# Mutations in an antibody Fv against small ribosomal subunit protein uS19c

The surface that the antibody covered on small ribosomal subunit protein uS19c comprised a strand, short helical stretches and the adjoining loops. It mixed exposed aromatic, methionine and proline side chains with acidic and basic ones.

Target sequence: MTRSLKKGPFVADHLLKKIEDLNLKKEKKIIITWSRASTIVPTMIGHTIAVYNGQEHLPIYITDRMIGHKLGEFAPTRNFRGHTKSDKKSRR

Starting Fv: VH: EVQLVQSGAEVKKPGSSVKVSCKASGYTFTRSFMHWVRQAPGQGLEWIGEILAYSGRAKYNQKFKDRATLTVDKSTSTAYMELSSLRSEDTAVYYCARTGTLGTVGSPDVWGQGTLVTVSS VL: DIQMTQSPSSVSASVGDRVTITCKASQSIGNYRAWYQQKPGKSPKLLIYKANNLQSGVPSRFSDSGSGTDFTLTISSLQPEDFATYFCQQDGRGRSTFGGGTKVEIK

Structure prediction before any mutation:
């Protein structure tokens, strides 16, 4: 059941708990999640969260500029699969 | 070969709007932020805002929030910055600049050539 | 918003000199800082990002040091191509801000 009665961004409970635990321990382990709908909140900054895109979990380092975006925004689905090579222009 | 090519210089009257384009090539457009930064003549750099190309979700400098609109066209890999209610103080060179691939902490590493917008009566 | 105060506003220096440029952030920005070089009529060029990461193609004479509130760009031995204006930037708090710039001029 979602927390739809609360004003504010959605964050999956298990994800929020995992992040809070790691922050208390001052650890920066990679967090694996399927929750593309979770909103990035300040407690996540500095963590690497691997977000499922329908095929694999893509690691995403969380920065301040990402706050307010949803995790799925940084793990594009397969629609652009043929274009993922453009940042690495073919070597010579 | 990552390139950002901006639209040409514009001369505008006070009260009008301008829309500057920034065509991206050589990288995965949808996995990067596009920033917009301006520089008035003889002045420093002023951040206008940023947009995540995949989602179209933008954030703005509060100074520009009511007048600036950032958009993208994913099909053409083009980002746009529109500034309305222009004043003479908006005369500046406007830059687009992308950050590197998501998953790294990046600063804008590739900049467009700049678009001079002149606002005069 | 985080204010970035950059000093000095200008420096006169000779080739071979050690040049330092300082930025102060109104609150700690950790290592979310960058430095840019800009020559007249050109776009800014990224030199250093995330405090100590040298952008590809940037000579090792450029370095960053300091804390999340007070940090410095150093050019260890100024070269003729280094006469330019330099800007610091914070880029980690959702809304980026730039320092006012430092013009490095030939003495």
């Amino acid at each position: 059941m979602t927390r739809s009665l609360k004003k504010g961004p959605f964050v999956a409970d298990h994800l929020l708990k995992k992040i809070e635990d790691l922050n208390l321990k001052k650890e920066k382990k990679i967090i694996i999640t399927w929750s593309r709908a979770s909103t990035i909140v300040p407690t996540m900054i500095g963590h690497t969260i691997a977000v499922y895109n329908g095929q694999e979990h893509l690691p995403i380092y969380i920065t301040d500029r990402m706050i307010g975006h949803k995790l799925g925004e940084f793990a594009p689905t397969r629609n652009f699969r043929g274009h993922t090579k453009s940042d690495k222009k073919s070597r010579r | 070969e990552v390139q950002l090519v901006q639209s040409g210089a514009e001369v505008k009257k006070p009260g009008s709007s301008v829309k500057v384009s920034c065509k991206a090539s050589g990288y995965t457009f949808t996995r990067s932020f596009m920033h917009w930064v301006r520089q008035a003549p003889g002045q420093g750099l002023e951040w206008i805002g940023e947009i995540l190309a995949y989602s179209g979700r933008a954030k703005y400098n509060q100074k520009f929030k009511d007048r600036a609109t950032l958009t993208v066209d994913k099909s053409t890999s083009t980002a746009y910055m529109e500034l309305s209610s222009l004043r003479s103080e908006d005369t500046a060179v406007y830059y687009c600049a992308r950050t590197g691939t998501l998953g790294t902490v990046g600063s804008p590493d590739v900049w467009g050539q700049g678009t001079l917008v002149t606002v005069s009566s | 918003d985080i204010q970035m105060t950059q000093s000095p506003s200008s420096v006169s220096a000779s080739v071979g000199d050690r040049v330092t440029i300082t930025c102060k952030a109104s609150q700690s920005i950790g290592n979310y800082r960058a430095w840019y070089q800009q020559k007249p009529g050109k776009s800014p060029k990224l030199l250093i990002y995330k405090a100590n990461n040298l952008q590809s193609g940037v000579p090792s004479r450029f370095s960053d040091s300091g804390s999340g509130t007070d940090f410095t760009l150093t050019i260890s031995s100024l070269q003729p191509e280094d006469f330019a204006t330099y800007f610091c930037q914070q880029d980690g708090r959702g809304r980026s801000t730039f320092g006012g710039g430092t013009k490095v001029e030939i003495k």

All structures and binding outcomes here were predicted by computation, and none was measured. Numbering is sequential along each chain shown, rather than by an antibody scheme, and binder residues are labelled heavy or light.

In the starting model, heavy Phe33 lay against target Arg65, Met66, His69 and Phe74. CDR-H2 gathered around target Glu73, while CDR-L3 met target Asp64 and Arg65. Each mutant was made from, and compared with, the best design so far, called the reference.

## Heavy Thr28→Asn/Tyr54→Met

The heavy Thr28→Asn/Tyr54→Met mutant was predicted to be a worse binder than the starting design, which remained the reference. Heavy Thr28 in CDR-H1 had made no lasting contact, whereas heavy Tyr54 in CDR-H2 had rested against target Glu73 and Pro76. The mutant could not be placed reliably on the target. Loss of the aromatic ring seemed the likelier cause, but the mutations were not tested separately.

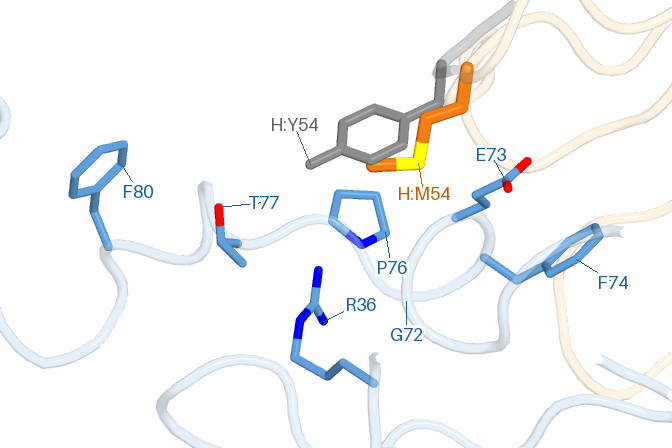
Heavy Tyr54→Met near target Glu73, Pro76 and Thr77, with the old side chain in gray, the new one in orange and target residues in blue. Dashes in these pictures mark polar contacts in a single prediction; the text counts only contacts that most of the models share.

## Heavy Leu52→Val

Carrying heavy Leu52→Val, the modelled complex appeared more stable than the reference. Leucine at this CDR-H2 position had touched target His69, Glu73 and Phe74, and valine kept only the two rings. Elsewhere, heavy Thr30 gained contact with target Pro76, heavy Arg31 with target Leu58, and heavy Thr101 with target Met66. The shorter branched side chain may have let the neighbouring loops settle closer. This mutant became the reference.

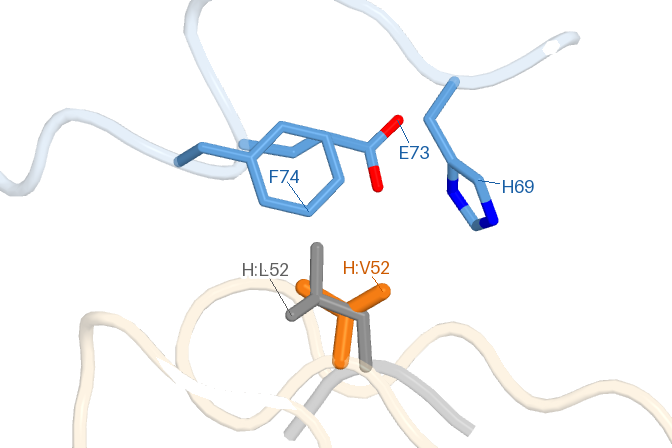
Heavy Leu52→Val beside target His69, Glu73 and Phe74.

## Heavy Val52→Ala

Following heavy Val52→Ala, the Fv was expected to bind far less tightly. Valine had covered target His69 and Phe74, and with alanine no dependable binding arrangement emerged. A lone methyl group was probably too small to fill the space against those rings, so the benefit of shortening had a limit. Valine was kept.

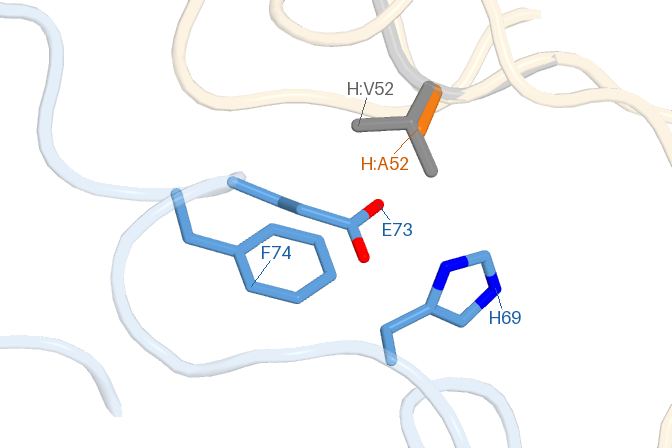
Heavy Val52→Ala, laid onto the earlier design's pose, with target His69, Glu73 and Phe74.

## Heavy Arg31→Trp

The heavy Arg31→Trp mutant was computed to be a much worse binder than the reference and was dropped. In CDR-H1, the arginine had lain against target Leu58 and Pro76 and hydrogen-bonded to the backbone of target Pro59 and Phe74. The mutant's position on the target was uncertain. A rigid indole presumably could not reproduce the reach and multiple hydrogen-bond donors of arginine.

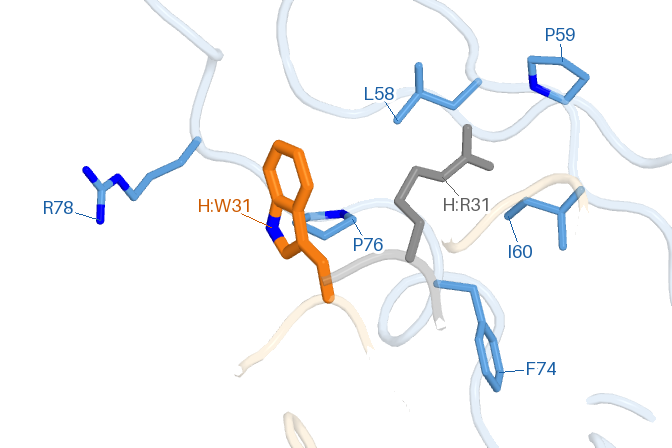
Heavy Arg31→Trp among target Leu58, Pro59, Phe74 and Pro76.

## Heavy Val52→Met

With heavy Val52→Met, the predicted complex appeared less stable than the reference. Methionine retained valine's contact with target Phe74 but lost target His69. Heavy Tyr54 also lost its hydrogen bond to the backbone of target Thr77, and heavy Thr101 left target Met66 and Phe74. Taken with leucine and alanine, this suggested a space best suited to a compact hydrophobic residue of intermediate size. Valine stayed.

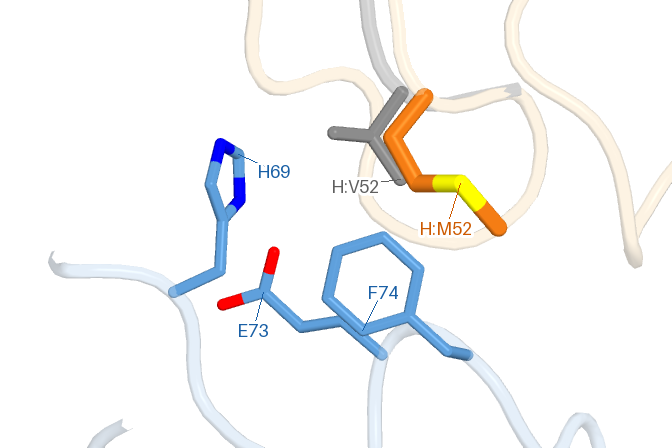
Heavy Val52→Met beside target His69, Glu73 and Phe74.

## Heavy Gly103→Asp

After heavy Gly103→Asp, the Fv was predicted to bind far more tightly, and the mutant became the reference. Both glycine and aspartate at this CDR-H3 position only grazed target Tyr61, so direct contact did not explain the gain. New packing appeared between heavy His35 and target Arg65, and between heavy Thr104 and target Tyr61. Replacing a flexible glycine may have favored a loop shape that fitted the target better.

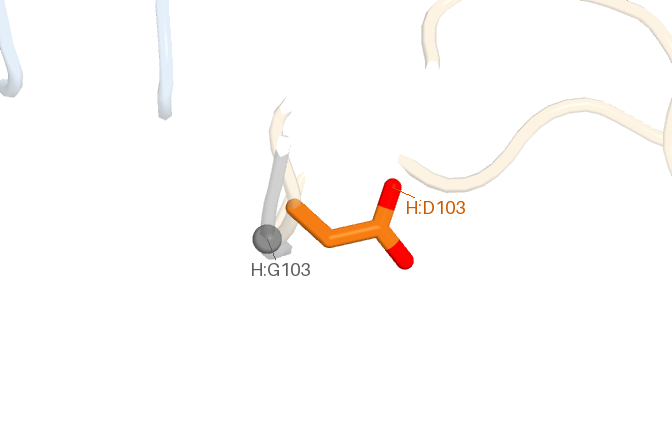
Heavy Gly103→Asp, with no target residue close enough to be drawn.

## Heavy Tyr54→Ile

The heavy Tyr54→Ile mutant was modelled as a far worse binder than the reference. Tyrosine had packed against target Glu73 and Pro76 and formed hydrogen bonds with target Thr77, including its backbone. Isoleucine gave no trustworthy placement. Like the methionine tried earlier, it lacked both the flat ring and the hydroxyl, either of which may have mattered. Tyrosine was retained.

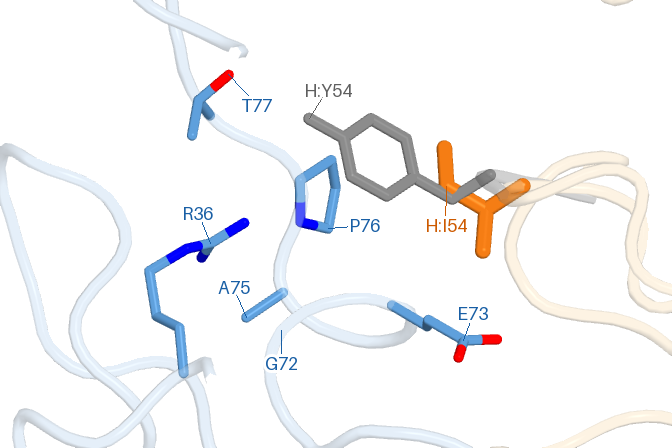
Heavy Tyr54→Ile near target Glu73, Pro76 and Thr77.

## Heavy Lys59→Ile/Thr99→Gln

Carrying heavy Lys59→Ile/Thr99→Gln, the computed complex appeared much less stable, and neither mutation was kept. Heavy Lys59 in CDR-H2 had hydrogen-bonded to the backbone of target Arg65 and Ile67 and leaned on target His69. Isoleucine, with no side-chain donor, merely brushed that histidine.

In CDR-H3, heavy Thr99 had scarcely reached target Arg65, and glutamine made only marginal contact with target Thr63 and Arg65. The backbone hydrogen bond from heavy Gly106 to target Arg65 also disappeared. Lost hydrogen bonding was a plausible cause, although the blame could not be assigned to either mutation.

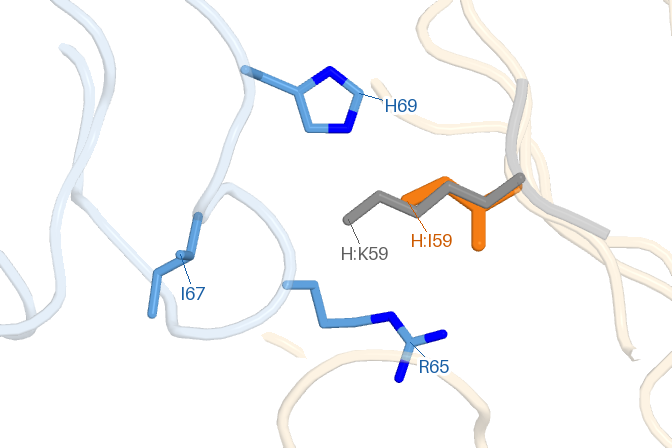
Heavy Lys59→Ile with target Arg65, Ile67 and His69.

## Light Arg93→Asp

Following light Arg93→Asp, the Fv was expected to bind much more weakly. This CDR-L3 arginine had held target Asp64 through a salt bridge and a hydrogen bond from its own backbone. No reliable complex was obtained for the mutant. Reversing the charge probably replaced attraction with repulsion between carboxylates, and the reference was unchanged.

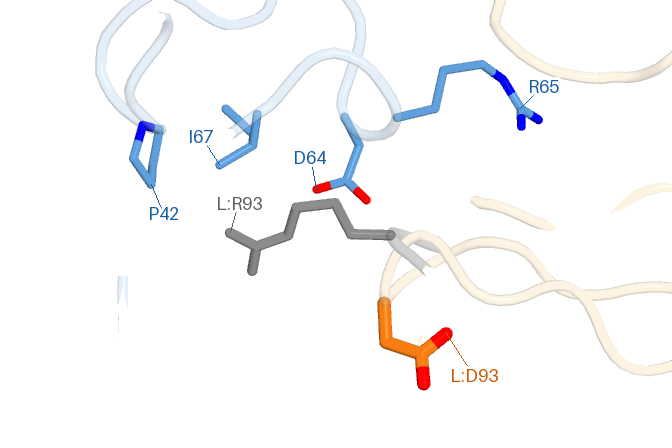
Light Arg93→Asp, laid onto the earlier design's pose, with target Pro42, Asp64, Arg65 and Ile67.

## Heavy Thr30→Trp

The heavy Thr30→Trp mutant was predicted to be a poorer binder than the reference and was set aside. Threonine in CDR-H1 had touched target Pro76, while tryptophan reached target Phe80 and Gly82 instead. Heavy Tyr54 also picked up target Phe80 but lost a hydrogen bond to target Thr77. The new peripheral packing apparently did not repay the disturbance around target Pro76 and Thr77.

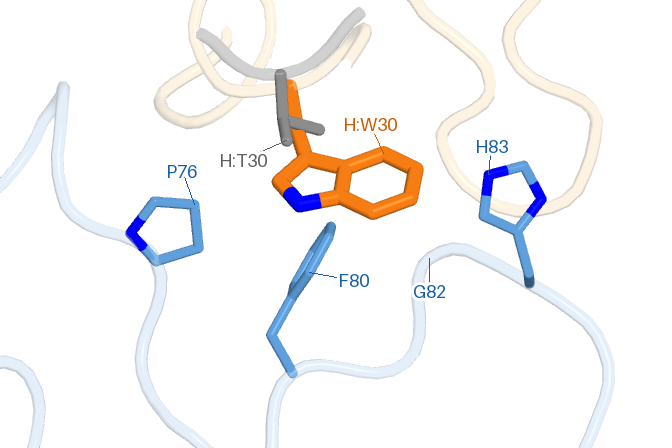
Heavy Thr30→Trp with target Pro76, Phe80, Gly82 and His83.

## Heavy His35→Glu

With heavy His35→Glu, the modelled complex appeared far less stable than the reference. Glutamate preserved this CDR-H1 position's packing against target Arg65 and added a salt bridge to it, while heavy Leu102 lost target Pro59. These contacts did not readily explain so large a penalty. With heavy Glu50 and light Asp91 already nearby, another partly buried carboxylate may have cost more in repulsion and lost hydration than it returned. Histidine stayed.

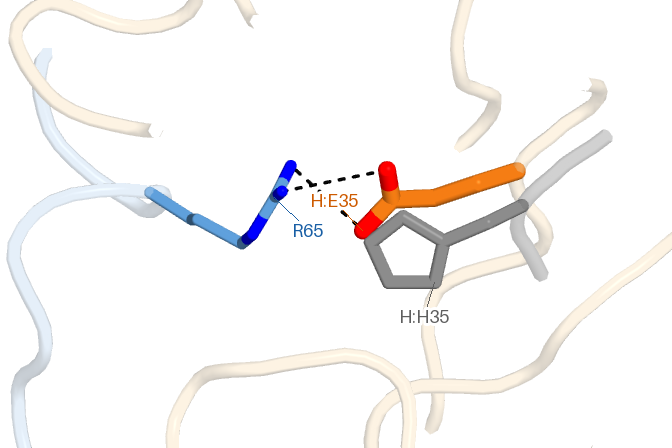
Heavy His35→Glu beside target Arg65.

## Heavy Gly106→Thr/light Gly92→Lys

After heavy Gly106→Thr/light Gly92→Lys, the Fv was predicted to bind more tightly, and both mutations entered the reference. Heavy Thr106 in CDR-H3 kept glycine's backbone hydrogen bond to target Arg65 and added packing against target Thr63. Light Lys92 in CDR-L3, like the glycine before it, only skimmed target Asp64. Meanwhile, heavy Lys59 lost its contact with target His69 and its bond to the backbone of target Ile67.

The added packing, stiffer loops or a positive charge near target Asp64 could each have helped. Neither mutation was examined alone, so the credit belonged to the pair.

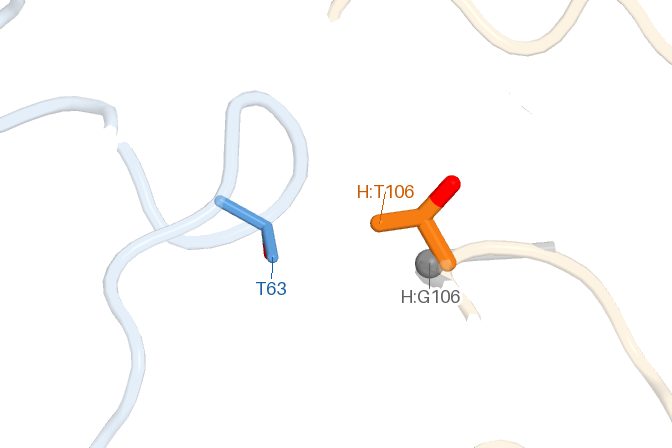
Heavy Gly106→Thr beside target Thr63.

## Heavy His35→Leu

The heavy His35→Leu mutant was computed to be a far worse binder and was discarded. Histidine had sat against target Arg65, but leucine found no persistent partner. Heavy Arg31 lost target Leu58 and its bond to the backbone of target Phe74, and heavy Thr101 lost its backbone pairing with target Tyr61. New packing of heavy Arg57 against target Glu73 and heavy Lys59 against target His69 did not compensate. Since acidic and hydrophobic replacements both fared badly, histidine's particular shape and polarity seemed important.

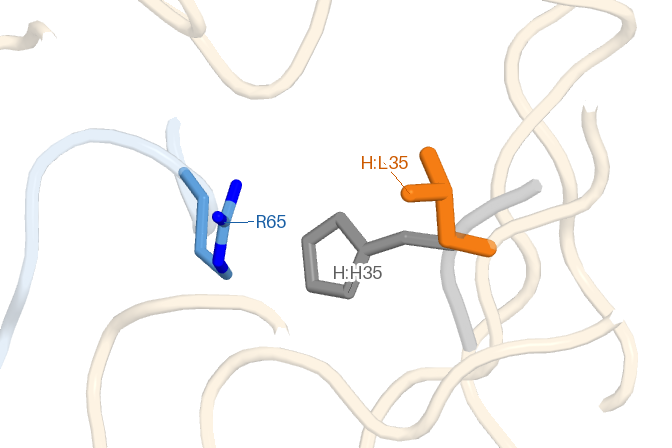
Heavy His35→Leu beside target Arg65.

## Heavy Thr30→Arg

Carrying heavy Thr30→Arg, the predicted complex appeared about as stable as the reference. Arginine touched target Pro76 as threonine had, and heavy Arg57 gained packing against target Glu73. In contrast to tryptophan, a long flexible side chain seemed acceptable, perhaps because it preserved the proline contact. The reference kept threonine.

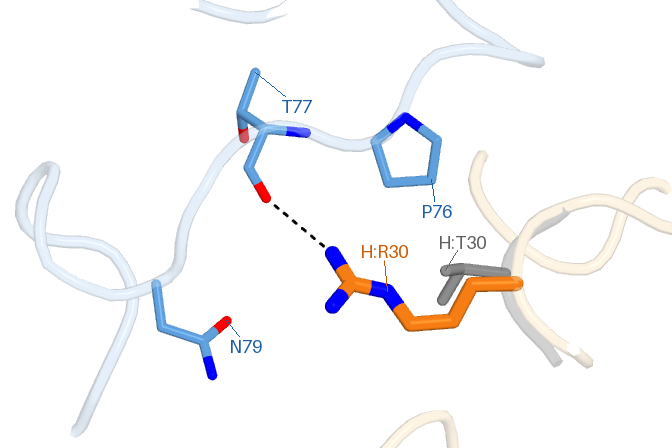
Heavy Thr30→Arg with target Pro76, Thr77 and Asn79.

## Heavy Leu102→Asp

Following heavy Leu102→Asp, the Fv was expected to bind about as tightly as the reference. Leucine in CDR-H3 had rested on target Pro59, which aspartate hardly reached, and heavy Arg31 lost its bond to the backbone of target Phe74. Tolerance of such different chemistry suggested that leucine's hydrophobic contact contributed little. The mutation was not carried forward.

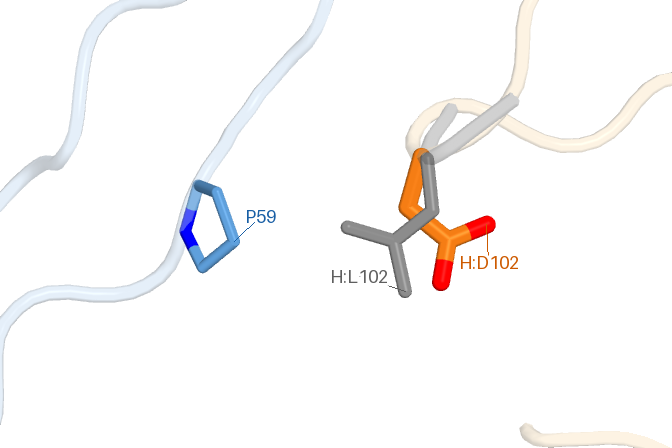
Heavy Leu102→Asp beside target Pro59.

## Heavy Leu102→Phe

The heavy Leu102→Phe mutant was modelled as a worse binder than the reference. Phenylalanine left target Pro59, packed against target Met66 and Phe74, and formed a backbone-to-backbone hydrogen bond with target Tyr61. Heavy Thr101 lost its own bond to that tyrosine and its contact with target Met66. Heavy Asp103 now met target Pro59, and heavy Val105 replaced heavy Thr104 against target Tyr61.

CDR-H3 thus seemed to have slipped by one residue, possibly because the hydrophobic patch drew the ring in at the expense of the loop's overall fit. Leucine was retained.

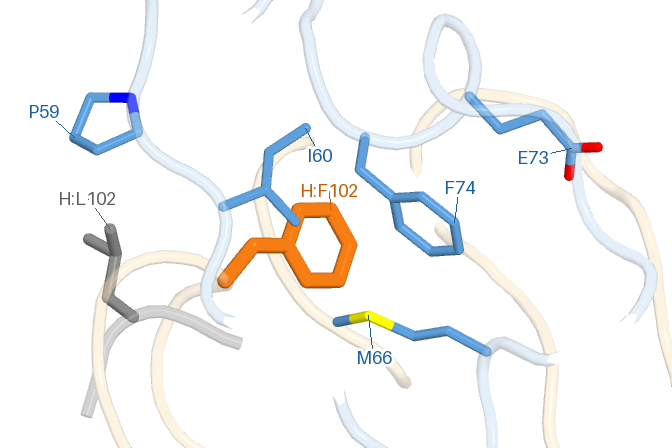
Heavy Leu102→Phe with target Pro59, Met66 and Phe74.

## Heavy Arg31→Asn

With heavy Arg31→Asn, the computed complex appeared less stable, and arginine stayed. Asparagine made only glancing contact with target Pro76, giving up target Leu58 and the bonds to the backbone of target Pro59 and Phe74. Heavy Thr101 and Thr104 lost their interactions with target Tyr61, and heavy Thr106 left target Thr63. Heavy Glu50 and Lys59 gained packing against target Arg65 and His69, respectively. Although a hydrogen-bond donor, asparagine was probably too short to stand in for arginine.

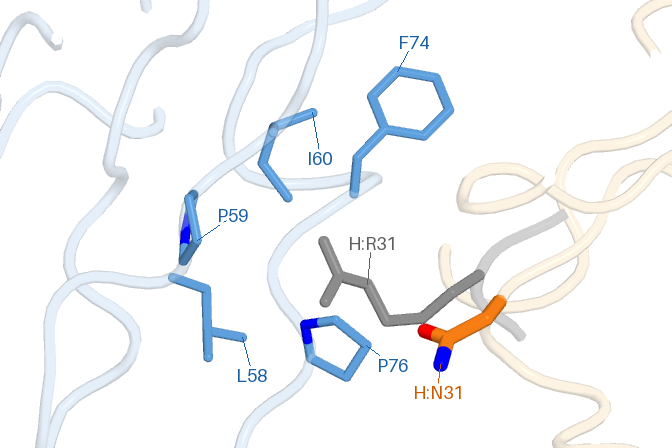
Heavy Arg31→Asn among target Leu58, Pro59, Phe74 and Pro76.

## The resulting design

The best design carried heavy Leu52→Val/Gly103→Asp/Gly106→Thr and light Gly92→Lys. It was predicted to bind far better than the starting Fv, and its interface was modelled with confidence.

Final Fv: VH: EVQLVQSGAEVKKPGSSVKVSCKASGYTFTRSFMHWVRQAPGQGLEWIGEIVAYSGRAKYNQKFKDRATLTVDKSTSTAYMELSSLRSEDTAVYYCARTGTLDTVTSPDVWGQGTLVTVSS VL: DIQMTQSPSSVSASVGDRVTITCKASQSIGNYRAWYQQKPGKSPKLLIYKANNLQSGVPSRFSDSGSGTDFTLTISSLQPEDFATYFCQQDKRGRSTFGGGTKVEIK

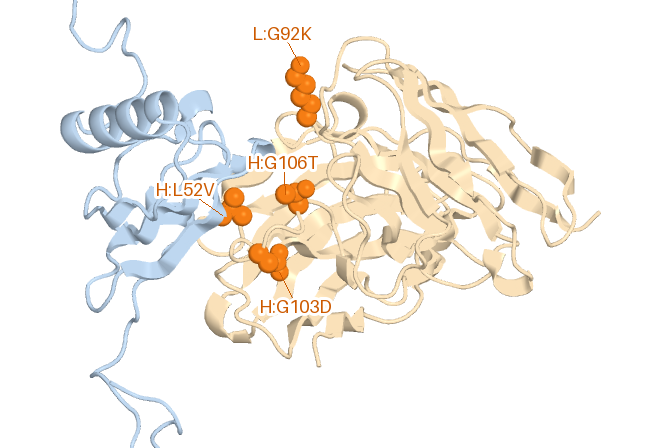
The whole final complex, with the target in pale blue, the binder in pale orange and the side chains that differ from the start as orange spheres.

## What the predictions favored against uS19c

Over target Met66, His69 and Phe74, the predictions favored closely fitted packing, supplied by heavy Phe33, Val52 and Thr101. Of these only heavy position 52 was varied, and valine outperformed both smaller and longer side chains. Around target Pro76, they favored residues that combined packing with hydrogen bonds to the target backbone: a long arginine at heavy 31 and a tyrosine at heavy 54.

Target Asp64 was better served by arginine than aspartate at light 93, while target Glu73 paired with the unvaried heavy Ser55 and Arg57. Target Arg65 formed salt bridges with heavy Glu50 and light Asp91, yet its preferred neighbour at heavy 35 was histidine. Replacing loop glycines was also favored, with aspartate at heavy 103 and, as a pair, threonine at heavy 106 and lysine at light 92.

Heavy positions 30 and 102 tolerated arginine and aspartate, respectively, without benefit. The predictions argued against bulky aromatics at heavy 30, 31 and 102, against acids at heavy 35 and light 93, and against removing side chains that bonded to the target backbone. An added contact was no assurance of better predicted binding when existing ones were displaced.